Shaping an antibody Fv against a phosphopantetheine-binding protein

The target is a phosphopantetheine-binding protein from Phreatobacter: MTDTASAFGDDQLTRDLVEVIAKEGMVDLNGVGPDTTLESLNIASVDYMMILAAIEEKFQVYVPMDESLAQVKDVGGLIAVLKEHIQKAQQA

The starting antibody Fv has these variable domains: VH: EVQLVQSGAEVKKPGSSVKVSCKASGYTFTKGSMHWVRQAPGQGLEWIGEIDPEDGETNYNQKFKDRATLTVDKSTSTAYMELSSLRSEDTAVYYCARVLGPGSFPVPFDIWGQGTLVTVSS VL: DIQMTQSPSSVSASVGDRVTITCKASQGIDNGLAWYQQKPGKSPKLLIVAANFLQSGVPSRFSDSGSGTDFTLTISSLQPEDFATYFCQQYESTPWTFGGGTKVEIK

Predicted starting complex, target first:
Amino acid sequence: MTDTASAFGDDQLTRDLVEVIAKEGMVDLNGVGPDTTLESLNIASVDYMMILAAIEEKFQVYVPMDESLAQVKDVGGLIAVLKEHIQKAQQA
Amino acid sequence: EVQLVQSGAEVKKPGSSVKVSCKASGYTFTKGSMHWVRQAPGQGLEWIGEIDPEDGETNYNQKFKDRATLTVDKSTSTAYMELSSLRSEDTAVYYCARVLGPGSFPVPFDIWGQGTLVTVSS
Amino acid sequence: DIQMTQSPSSVSASVGDRVTITCKASQGIDNGLAWYQQKPGKSPKLLIVAANFLQSGVPSRFSDSGSGTDFTLTISSLQPEDFATYFCQQYESTPWTFGGGTKVEIK
């Protein structure tokens, strides 16, 4: 029951990703937009790895630690990279 | 294909300097930092320092700070490591290696150059 | 500087064996640890970043575990192409430092 997903997009995949990020990152994403930096959320490094692992498990995908993920600095960027990987895996 | 191609082996006398080049291709040169690592015979890997190719900012291992100089040429996508006042214990293979970043998910040394043997002997 | 202590320095093993390599940091490094494979005459190859994130093309028989100060690389069933030297490396703080290496040799 939050409008946080609508700031990033209104599709179900985006809503699912926002929910995983908030849950595993132990953060409240209310008032957070796509340009909010990941650094500003004070998510612990171990919780970032838990977010990625939860995404892999929920969507049964491989999320590589690659150039696209390494460039991510904000929440919108993270969602976009994760969506791309999930969508590619589901098309196969 | 992402590649780091280093200059050839060098034989140097003590007290001299060496400059090793590392030409990057297959990626946007400024989208990662360039690091230098060496491997001496009978010793492990040793980090020399890093350079940000965007602005040329460096960070050196204190052990090498007075003798090592890292530079880049953005127009040729080439990094350089110069080591001065060479001694026999500087005999090693010198590597350039890329670190992907600068985001929240850095990937250390995902690509390495082939290595440059520097032999320091009288 | 964070010292990385790697053990054993060598291991002699047969194809099919389970091989375990440990790496201990002198202070906490959270998840900032990577594993490399190096074959004779070649540059190191990145295998895993911490939290068991295998690099593209790395076989699933490679895994790591641990956090904080104590880390383990496991090869679940050794293959002929796995005979190499393995290094851990912390990237939590500069200077970045490496373990002394573990040479995996055929028995």
């Amino acid at each position: 029951m939050t409008d946080t997903a609508s700031a990033f997009g209104d599709d179900q995949l985006t809503r699912d990703l926002v929910e995983v990020i908030a849950k595993e990152g132990m953060v409240d994403l209310n008032g957070v937009g796509p340009d909010t930096t990941l650094e500003s959320l004070n998510i612990a490094s171990v919780d970032y790895m838990m977010i990625l692992a939860a995404i892999e498990e929920k969507f049964q995908v491989y999320v590589p630690m690659d150039e696209s993920l390494a460039q991510v600095k904000d929440v919108g960027g993270l969602i976009a990279v994760l969506k791309e990987h999930i969508q590619k895996a589901q098309q196969a | 294909e992402v590649q780091l191609v280093q200059s050839g082996a060098e034989v140097k006398k003590p007290g001299s300097s060496v400059k090793v080049s590392c030409k990057a291709s297959g990626y946007t040169f400024t989208k990662g930092s360039m690091h230098w690592v060496r491997q001496a015979p009978g010793q492990g890997l040793e980090w020399i320092g890093e350079i940000d190719p965007e602005d040329g900012e460096t960070n050196y291992n204190q052990k090498f700070k007075d003798r090592a100089t890292l530079t880049v040429d953005k127009s040729t996508s080439t990094a350089y490591m110069e080591l001065s006042s060479l001694r026999s214990e500087d005999t090693a293979v010198y590597y350039c290696a890329r670190v992907l970043g600068p985001g929240s998910f850095p990937v250390p040394f995902d690509i390495w150059g082939q290595g440059t043997l520097v032999t320091v002997s009288s | 500087d964070i010292q990385m202590t790697q053990s054993p320095s060598s291991v002699s093993a047969s194809v099919g064996d389970r091989v375990t390599i440990t790496c201990k940091a002198s202070q906490g490094i959270d998840n900032g640890l990577a594993w490399y494979q190096q074959k004779p005459g070649k540059s190191p190859k990145l295998l895993i970043v911490a939290a068991n994130f295998l690099q593209s093309g790395v076989p699933s028989r490679f895994s790591d575990s641990g956090s904080g100060t104590d880390f383990t690389l496991t090869i679940s069933s050794l293959q002929p192409e796995d005979f190499a030297t393995y290094f851990c490396q912390q990237y939590e703080s500069t200077p970045w430092t490496f373990g002394g290496g573990t040479k995996v040799e055929i028995k």

The site is largely helical. It includes a hydrophobic patch formed by target Tyr48, Met49, Leu52, Met65, Leu69 and Leu78, a loop from Tyr62 to Asp66, and the acidic Glu56 and Glu67. The antibody meets it mainly with two loops, CDR-H3 and CDR-L2. Antibody residues are marked HC for the heavy chain or LC for the light chain, and are numbered sequentially along each. The structures and effects on binding are all computed, so treat them as plausible estimates that have not been measured.

What does leucine in place of HC Phe105 do? The phenylalanine, in CDR-H3, lies against target Tyr48, Met49, Leu52, Met65, Leu69, Val72 and Leu78. The variant is predicted to bind more weakly. It cannot be placed reliably on the target, but leucine is probably too small to fill the space the ring occupies.

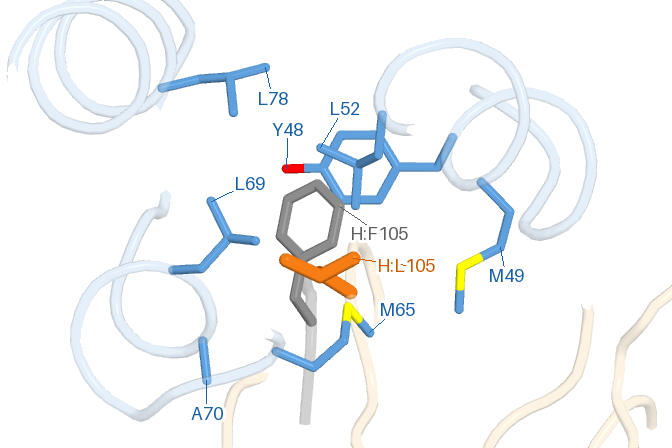
Leucine (orange) in place of HC Phe105 (gray), with target residues including Tyr48, Met49 and Met65 in blue. In every panel, a dashed line is a polar contact in that particular model; the text goes by what most predictions agree on, which may be fewer bonds.

What about tryptophan in place of HC Phe105, together with methionine in place of LC Asn31? The phenylalanine sits in the hydrophobic patch, while the CDR-L1 asparagine only grazes target Ser45, Val46 and Met49. The predicted effect is negative, and the binding geometry is uncertain. The larger ring may fit poorly, though either mutation could be responsible.

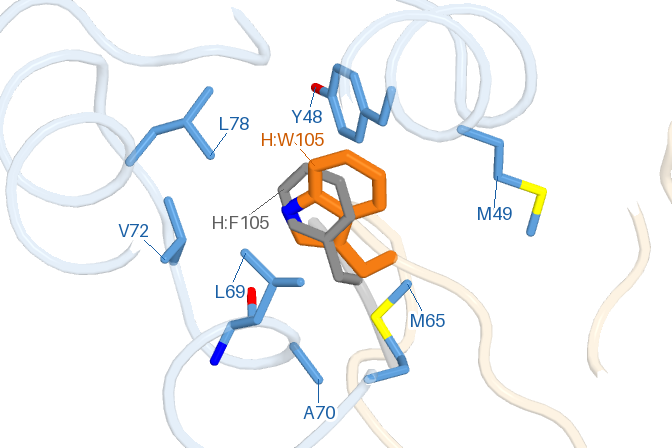
Tryptophan in place of HC Phe105, near target Tyr48, Met65 and Leu69.

How does CDR-L2 respond to isoleucine in place of LC Leu54 and glycine in place of LC Ser56? The leucine makes a backbone hydrogen bond to target Tyr62, which the serine just brushes. This pair is predicted to bind more weakly. No dependable structure results, but branching near the backbone or the added flexibility of glycine could unsettle the loop that presents this bond.

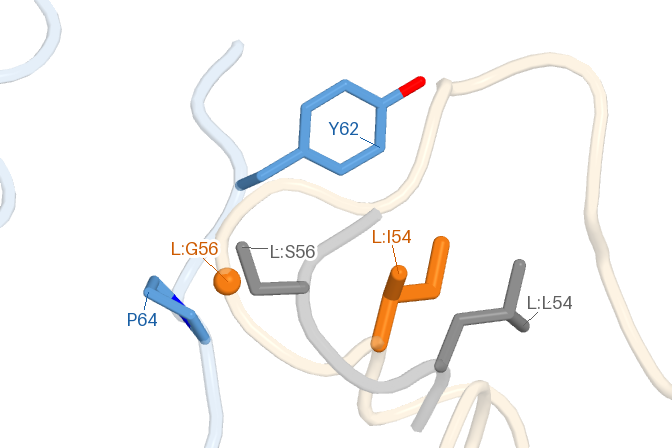
Isoleucine in place of LC Leu54 and glycine in place of LC Ser56, beside target Tyr62 and Pro64.

What happens with isoleucine in place of HC Phe105 and leucine in place of LC Ala51? The ring covers the hydrophobic patch, whereas the CDR-L2 alanine has no consistent contact with the target. Predicted binding weakens, and the new contacts cannot be read. Isoleucine may be a poor substitute for a broad, flat ring, although this step does not separate the mutations.

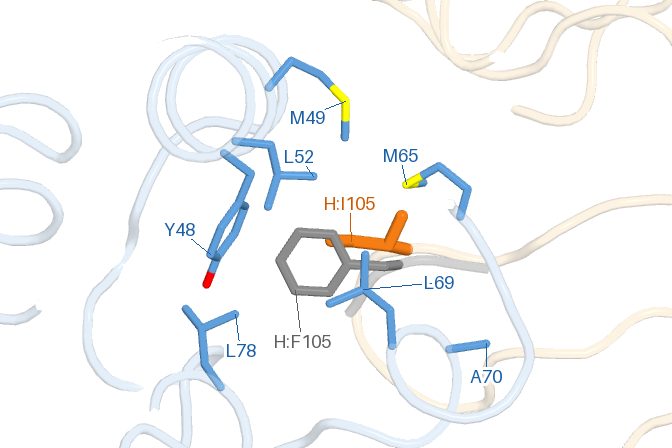
Isoleucine in place of HC Phe105, overlaid on the earlier design's pose among target Tyr48, Leu52 and Met65.

Does alanine in place of HC Lys31 matter? This CDR-H1 lysine forms a backbone hydrogen bond to target Gln71. The predicted effect is negative, with no clear placement of the antibody. Alanine has the same backbone groups, so that bond alone does not explain the result.

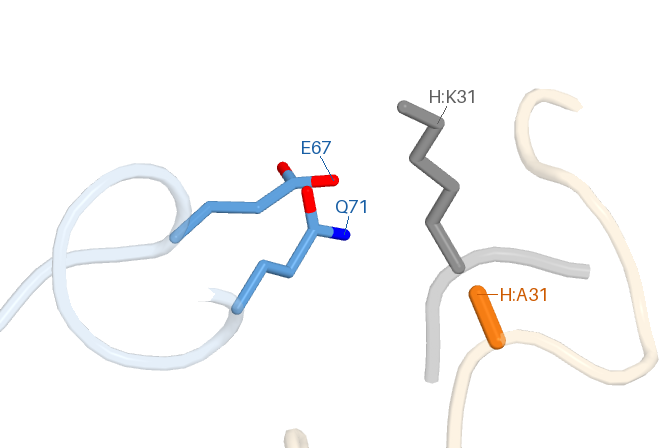
Alanine in place of HC Lys31, with target Glu67 and Gln71.

What comes of phenylalanine in place of both HC Leu100 and HC Pro102? Within CDR-H3, the leucine rests on target Asp66 and Glu67, and the proline on target Lys73. The variant is predicted to bind more weakly, so the starting sequence remains the best design so far. The modelled complex is unreliable. Bulky rings may suit this charged surface poorly, or the loop may miss the stiffness of proline.

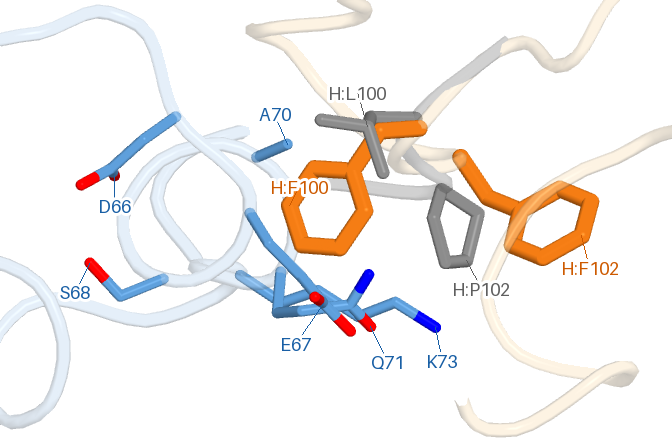
Phenylalanines in place of HC Leu100 and HC Pro102, overlaid on the earlier design's pose near target Asp66, Glu67 and Lys73.

How does isoleucine in place of HC Ser104 fare? This CDR-H3 serine touches target Leu38, and its backbone hydrogen bonds to that of target Val72. The variant is predicted to bind more tightly and becomes the best design so far. Isoleucine keeps those contacts and also reaches target Tyr48. A nonpolar side chain likely covers these hydrophobic neighbors better than a small hydroxyl group can.

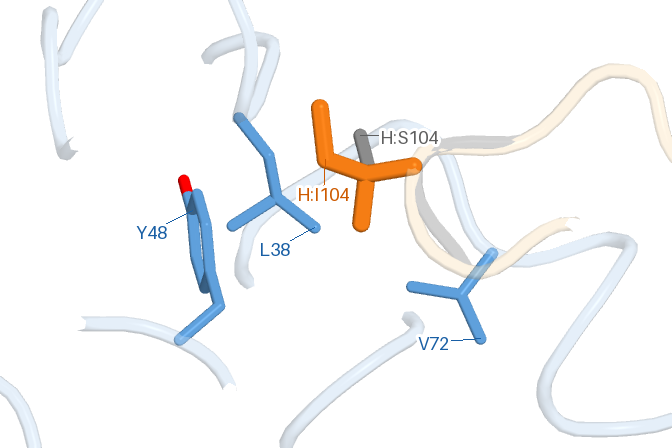
Isoleucine in place of HC Ser104, with target Leu38, Tyr48 and Val72.

With HC Ile104 carried forward, what is the effect of leucine in place of HC Phe105 plus tyrosine in place of LC Asp30? The phenylalanine still occupies the hydrophobic patch, and the CDR-L1 aspartate has no stable target partner. The predicted effect is strongly negative, leaving no trustworthy structure. Loss of the ring is a reasonable suspect given the first step, but the tyrosine may contribute.

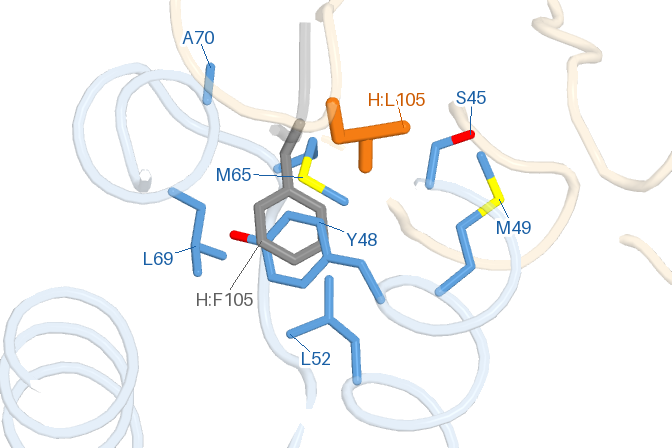
Leucine in place of HC Phe105, near target Ser45, Tyr48, Met49 and Met65.

What does isoleucine in place of HC Gly101 do to the design? The glycine, in CDR-H3, makes a backbone hydrogen bond to target Gln71. This variant is predicted to bind much more weakly, and its position on the target is unresolved. Glycine allows tight turns and close approaches, either of which a branched side chain could obstruct.

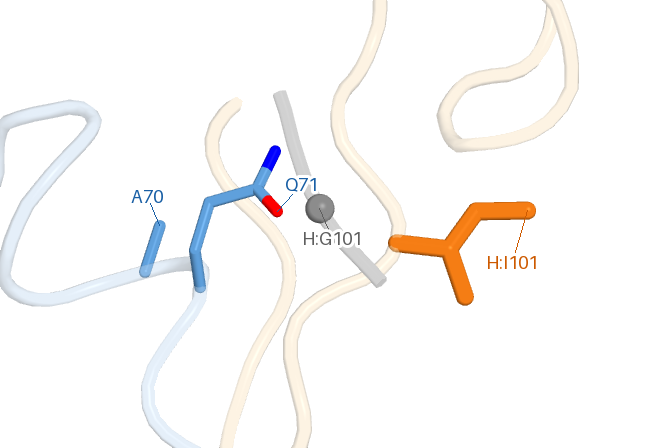
Isoleucine in place of HC Gly101, beside target Ala70 and Gln71.

What about arginine in place of LC Phe53? This CDR-L2 ring lies against target Met49, Leu52 and Met65. The variant is predicted to bind much more tightly, and the arginine joins HC Ile104 in the best design so far. It forms a salt bridge with target Glu56, hydrogen bonds to the backbone of target Val63, and leans on target Tyr62 and Met65. Arginine probably suits this border of the patch because its long stem can cover nonpolar surface while its charged tip finds polar partners.

The contacts of CDR-H3 shift as well. HC Arg98 gains a salt bridge with target Glu67, while HC Gly101 and HC Gly103 lose their hydrogen bonds to target Gln71 and Ala70, and HC Pro102 leaves target Lys73.

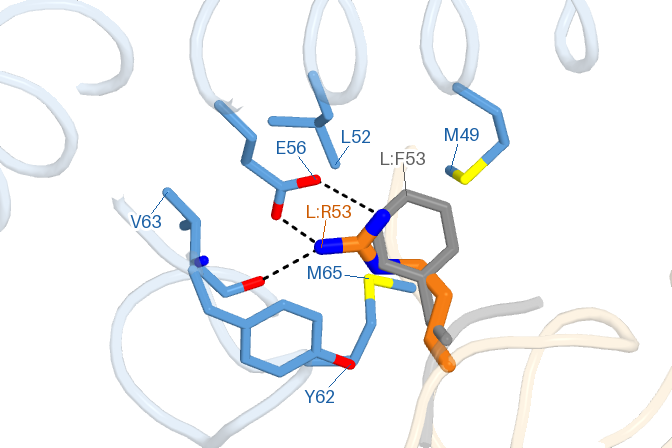
Arginine in place of LC Phe53, with target Glu56, Tyr62, Val63 and Met65.

How do histidine in place of HC Leu100 and leucine in place of LC Asn31 compare with that design? HC Leu100 now rests on target Glu67 and Ala70, and the asparagine skims target Ser45 and Met49. Predicted binding is far weaker. The new contacts are uncertain, so the cost could come from a polar ring in CDR-H3, the loss of a polar group in CDR-L1, or both.

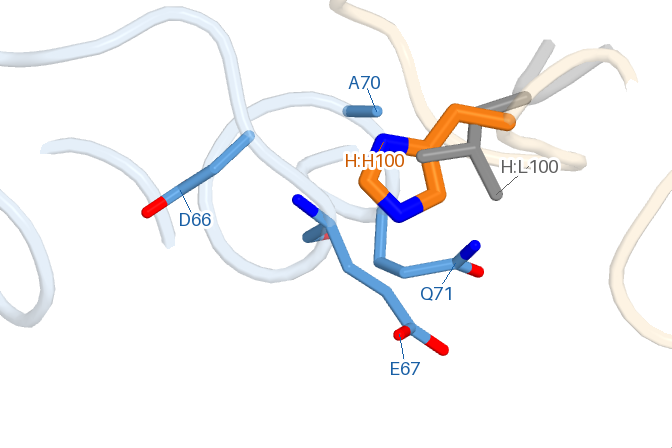
Histidine in place of HC Leu100, overlaid on the earlier design's pose near target Asp66, Glu67 and Ala70.

What follows from tyrosine in place of HC Arg98? The arginine, at the base of CDR-H3, pairs with target Glu67. The predicted effect is large and negative. Although no reliable complex emerges, a neutral tyrosine cannot make the salt bridge, which likely accounts for at least part of the loss.

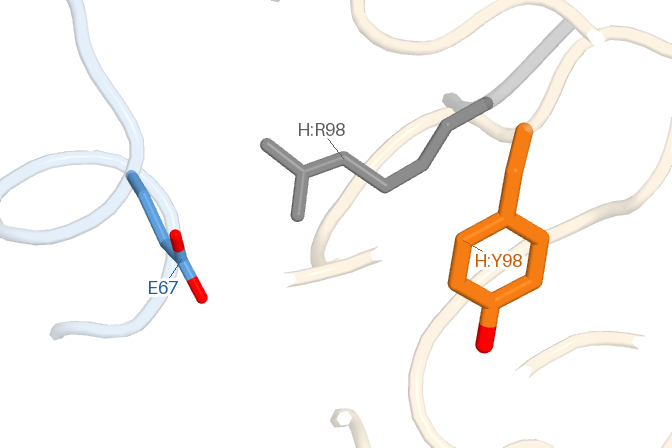
Tyrosine in place of HC Arg98, with target Glu67.

How does tryptophan in place of HC Ile104 change things? The isoleucine sits against target Leu38 and Tyr48. The variant is predicted to bind much more weakly. Tryptophan keeps those partners and adds target Leu41, Ile43, Ile51 and Leu78, and LC Ala50 meets target Met49. However, HC Phe105 loses touch with target Leu78. The large ring may crowd its neighbor, showing how a residue can touch more of the target without improving the overall fit.

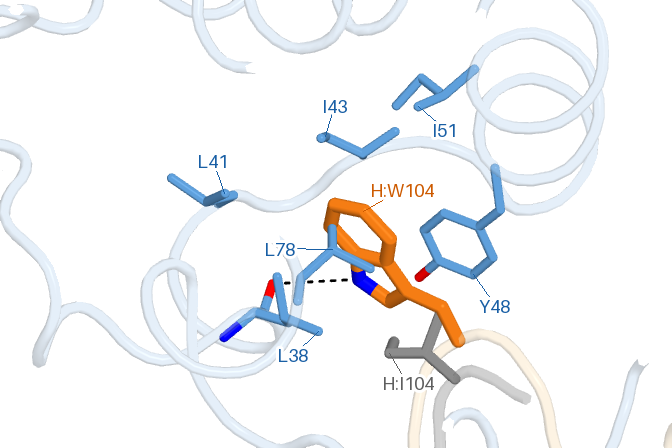
Tryptophan in place of HC Ile104, among target Leu38, Leu41, Ile43, Tyr48, Ile51 and Leu78.

What does leucine in place of HC Phe105 do now that LC Arg53 is present? The ring contacts target Tyr48, Met49, Leu52, Met65, Leu69 and Leu78. Here the predicted effect is strongly negative. Leucine touches target Ser45, Tyr48, Met49 and Met65 but misses Leu52, Leu69 and Leu78, suggesting a shallower fit. HC Leu100 also leaves target Ala70. Elsewhere HC Pro102 returns to target Lys73, and HC Gly103 and HC Ile104 gain backbone hydrogen bonds with target Ala70 and Val72, apparently without compensating.

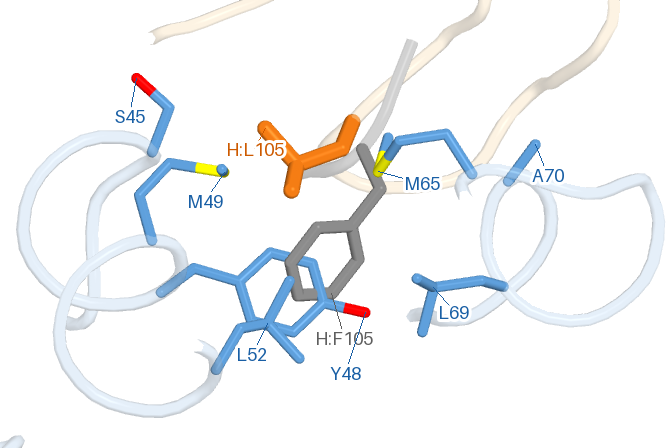
Leucine in place of HC Phe105, with target Ser45, Tyr48, Leu52 and Leu69.

What happens with tryptophan in place of HC Leu100 and histidine in place of LC Arg53? The leucine touches target Glu67 and Ala70, while the arginine engages target Glu56, Tyr62, Val63 and Met65. This pair is predicted to bind far more weakly, with no settled arrangement on the target. Histidine is shorter and mostly neutral, so it probably gives up the salt bridge, but the bulk of tryptophan may also matter.

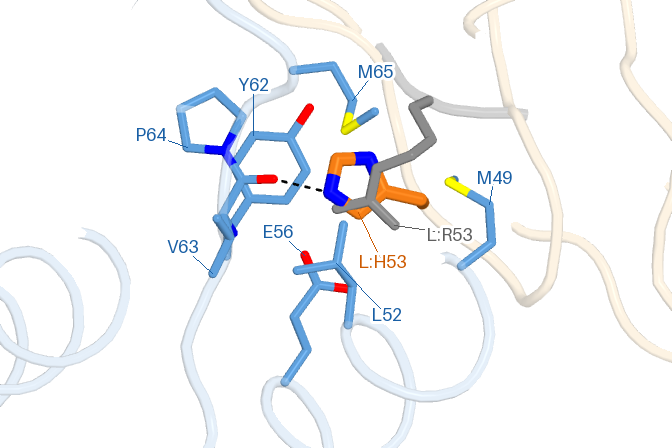
Histidine in place of LC Arg53, near target Glu56, Tyr62, Val63 and Met65.

What about glutamine in place of HC Lys31 with methionine in place of HC Leu100? The lysine now only grazes target Gln71, and the leucine lies on target Glu67 and Ala70. The predicted effect is negative. Glutamine hydrogen bonds to target Gln71, methionine touches target Glu67 and Gln71, and HC Val107 gains contact with target Asp66. Leaving target Ala70 may carry a cost, but these contacts offer no clear explanation.

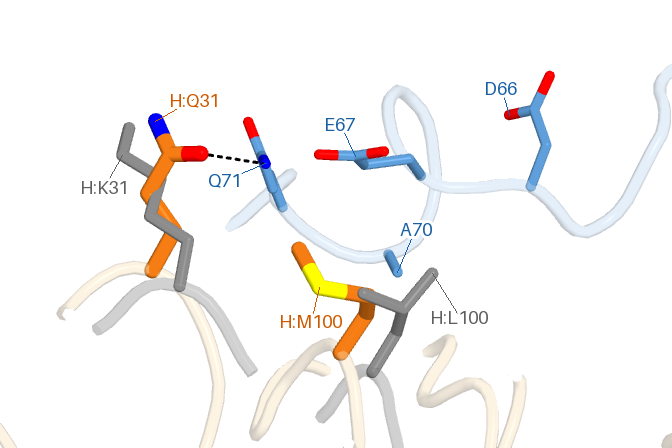
Methionine in place of HC Leu100 and glutamine in place of HC Lys31, with target Asp66, Glu67, Ala70 and Gln71.

How do isoleucine in place of HC Pro106 and histidine in place of LC Gly32 fare? The CDR-H3 proline brushes target Met65, and the CDR-L1 glycine has no lasting target contact. The variant is predicted to bind more tightly, and both mutations are kept. The isoleucine and histidine make only glancing contact with target Met65 and Ser45, respectively. Nearby, however, LC Asn31 settles against target Ser45 and LC Ala50 against target Met49. The benefit may come indirectly from loop positioning, and neither mutation can be credited alone.

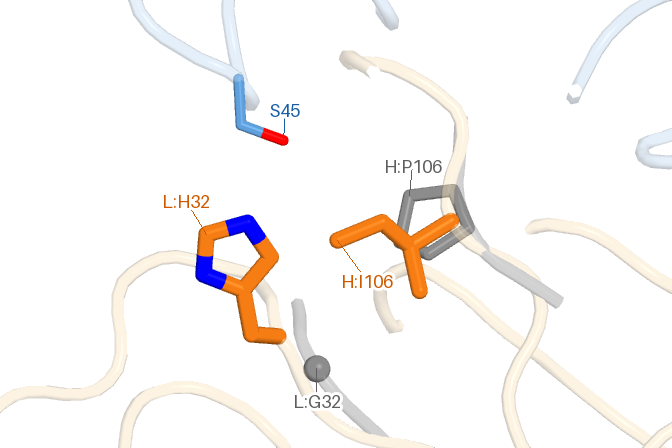
Isoleucine in place of HC Pro106 and histidine in place of LC Gly32, with target Ser45.

The best design overall carries HC Ile104, HC Ile106, LC His32 and LC Arg53. It is predicted to bind much more tightly than the start, and its interface is modelled with confidence.

Its sequence is: VH: EVQLVQSGAEVKKPGSSVKVSCKASGYTFTKGSMHWVRQAPGQGLEWIGEIDPEDGETNYNQKFKDRATLTVDKSTSTAYMELSSLRSEDTAVYYCARVLGPGIFIVPFDIWGQGTLVTVSS VL: DIQMTQSPSSVSASVGDRVTITCKASQGIDNHLAWYQQKPGKSPKLLIVAANRLQSGVPSRFSDSGSGTDFTLTISSLQPEDFATYFCQQYESTPWTFGGGTKVEIK

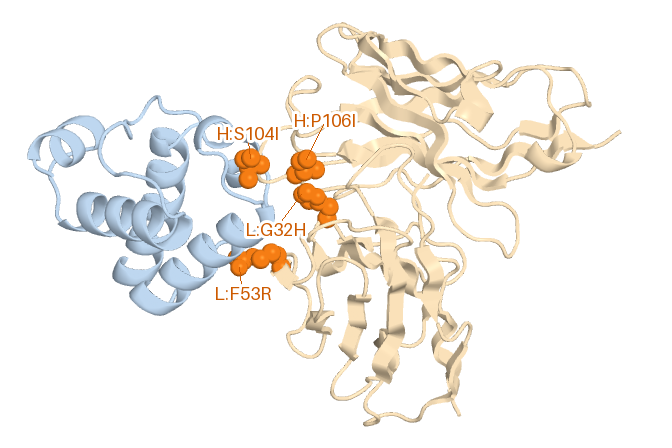
The whole final complex, with the target in pale blue, the antibody in pale orange and the side chains that differ from the start as orange spheres.

For this target, the predictions favor a closely fitted hydrophobic center. Phenylalanine at HC 105 spans the patch around target Tyr48, Leu52 and Leu69, and a medium-sized nonpolar residue, isoleucine, at HC 104 covers target Leu38 and Tyr48. HC Val107 and the framework residue LC Val49 add contact with target Met65, and LC Ala50 with target Met49.

Around that center, they favor long, positively charged side chains: arginine at LC 53 for target Glu56 and at HC 98 for target Glu67. Hydrogen bonds link LC Asn31 to target Ser45, the LC Leu54 backbone to target Tyr62, and LC Gln55 to the backbone of target Met65. HC Ile106 and LC His32 are favored as a pair.

The predictions argue against shrinking HC Phe105, enlarging HC 104 to tryptophan, putting a bulky residue at HC Gly101, trimming HC Lys31 to alanine or giving up either arginine. Leucine remains the safest choice at HC 100, although its replacements all come paired with other mutations. Overall, side chains matched to the local size and charge fare better in these predictions than those that simply reach more of the target.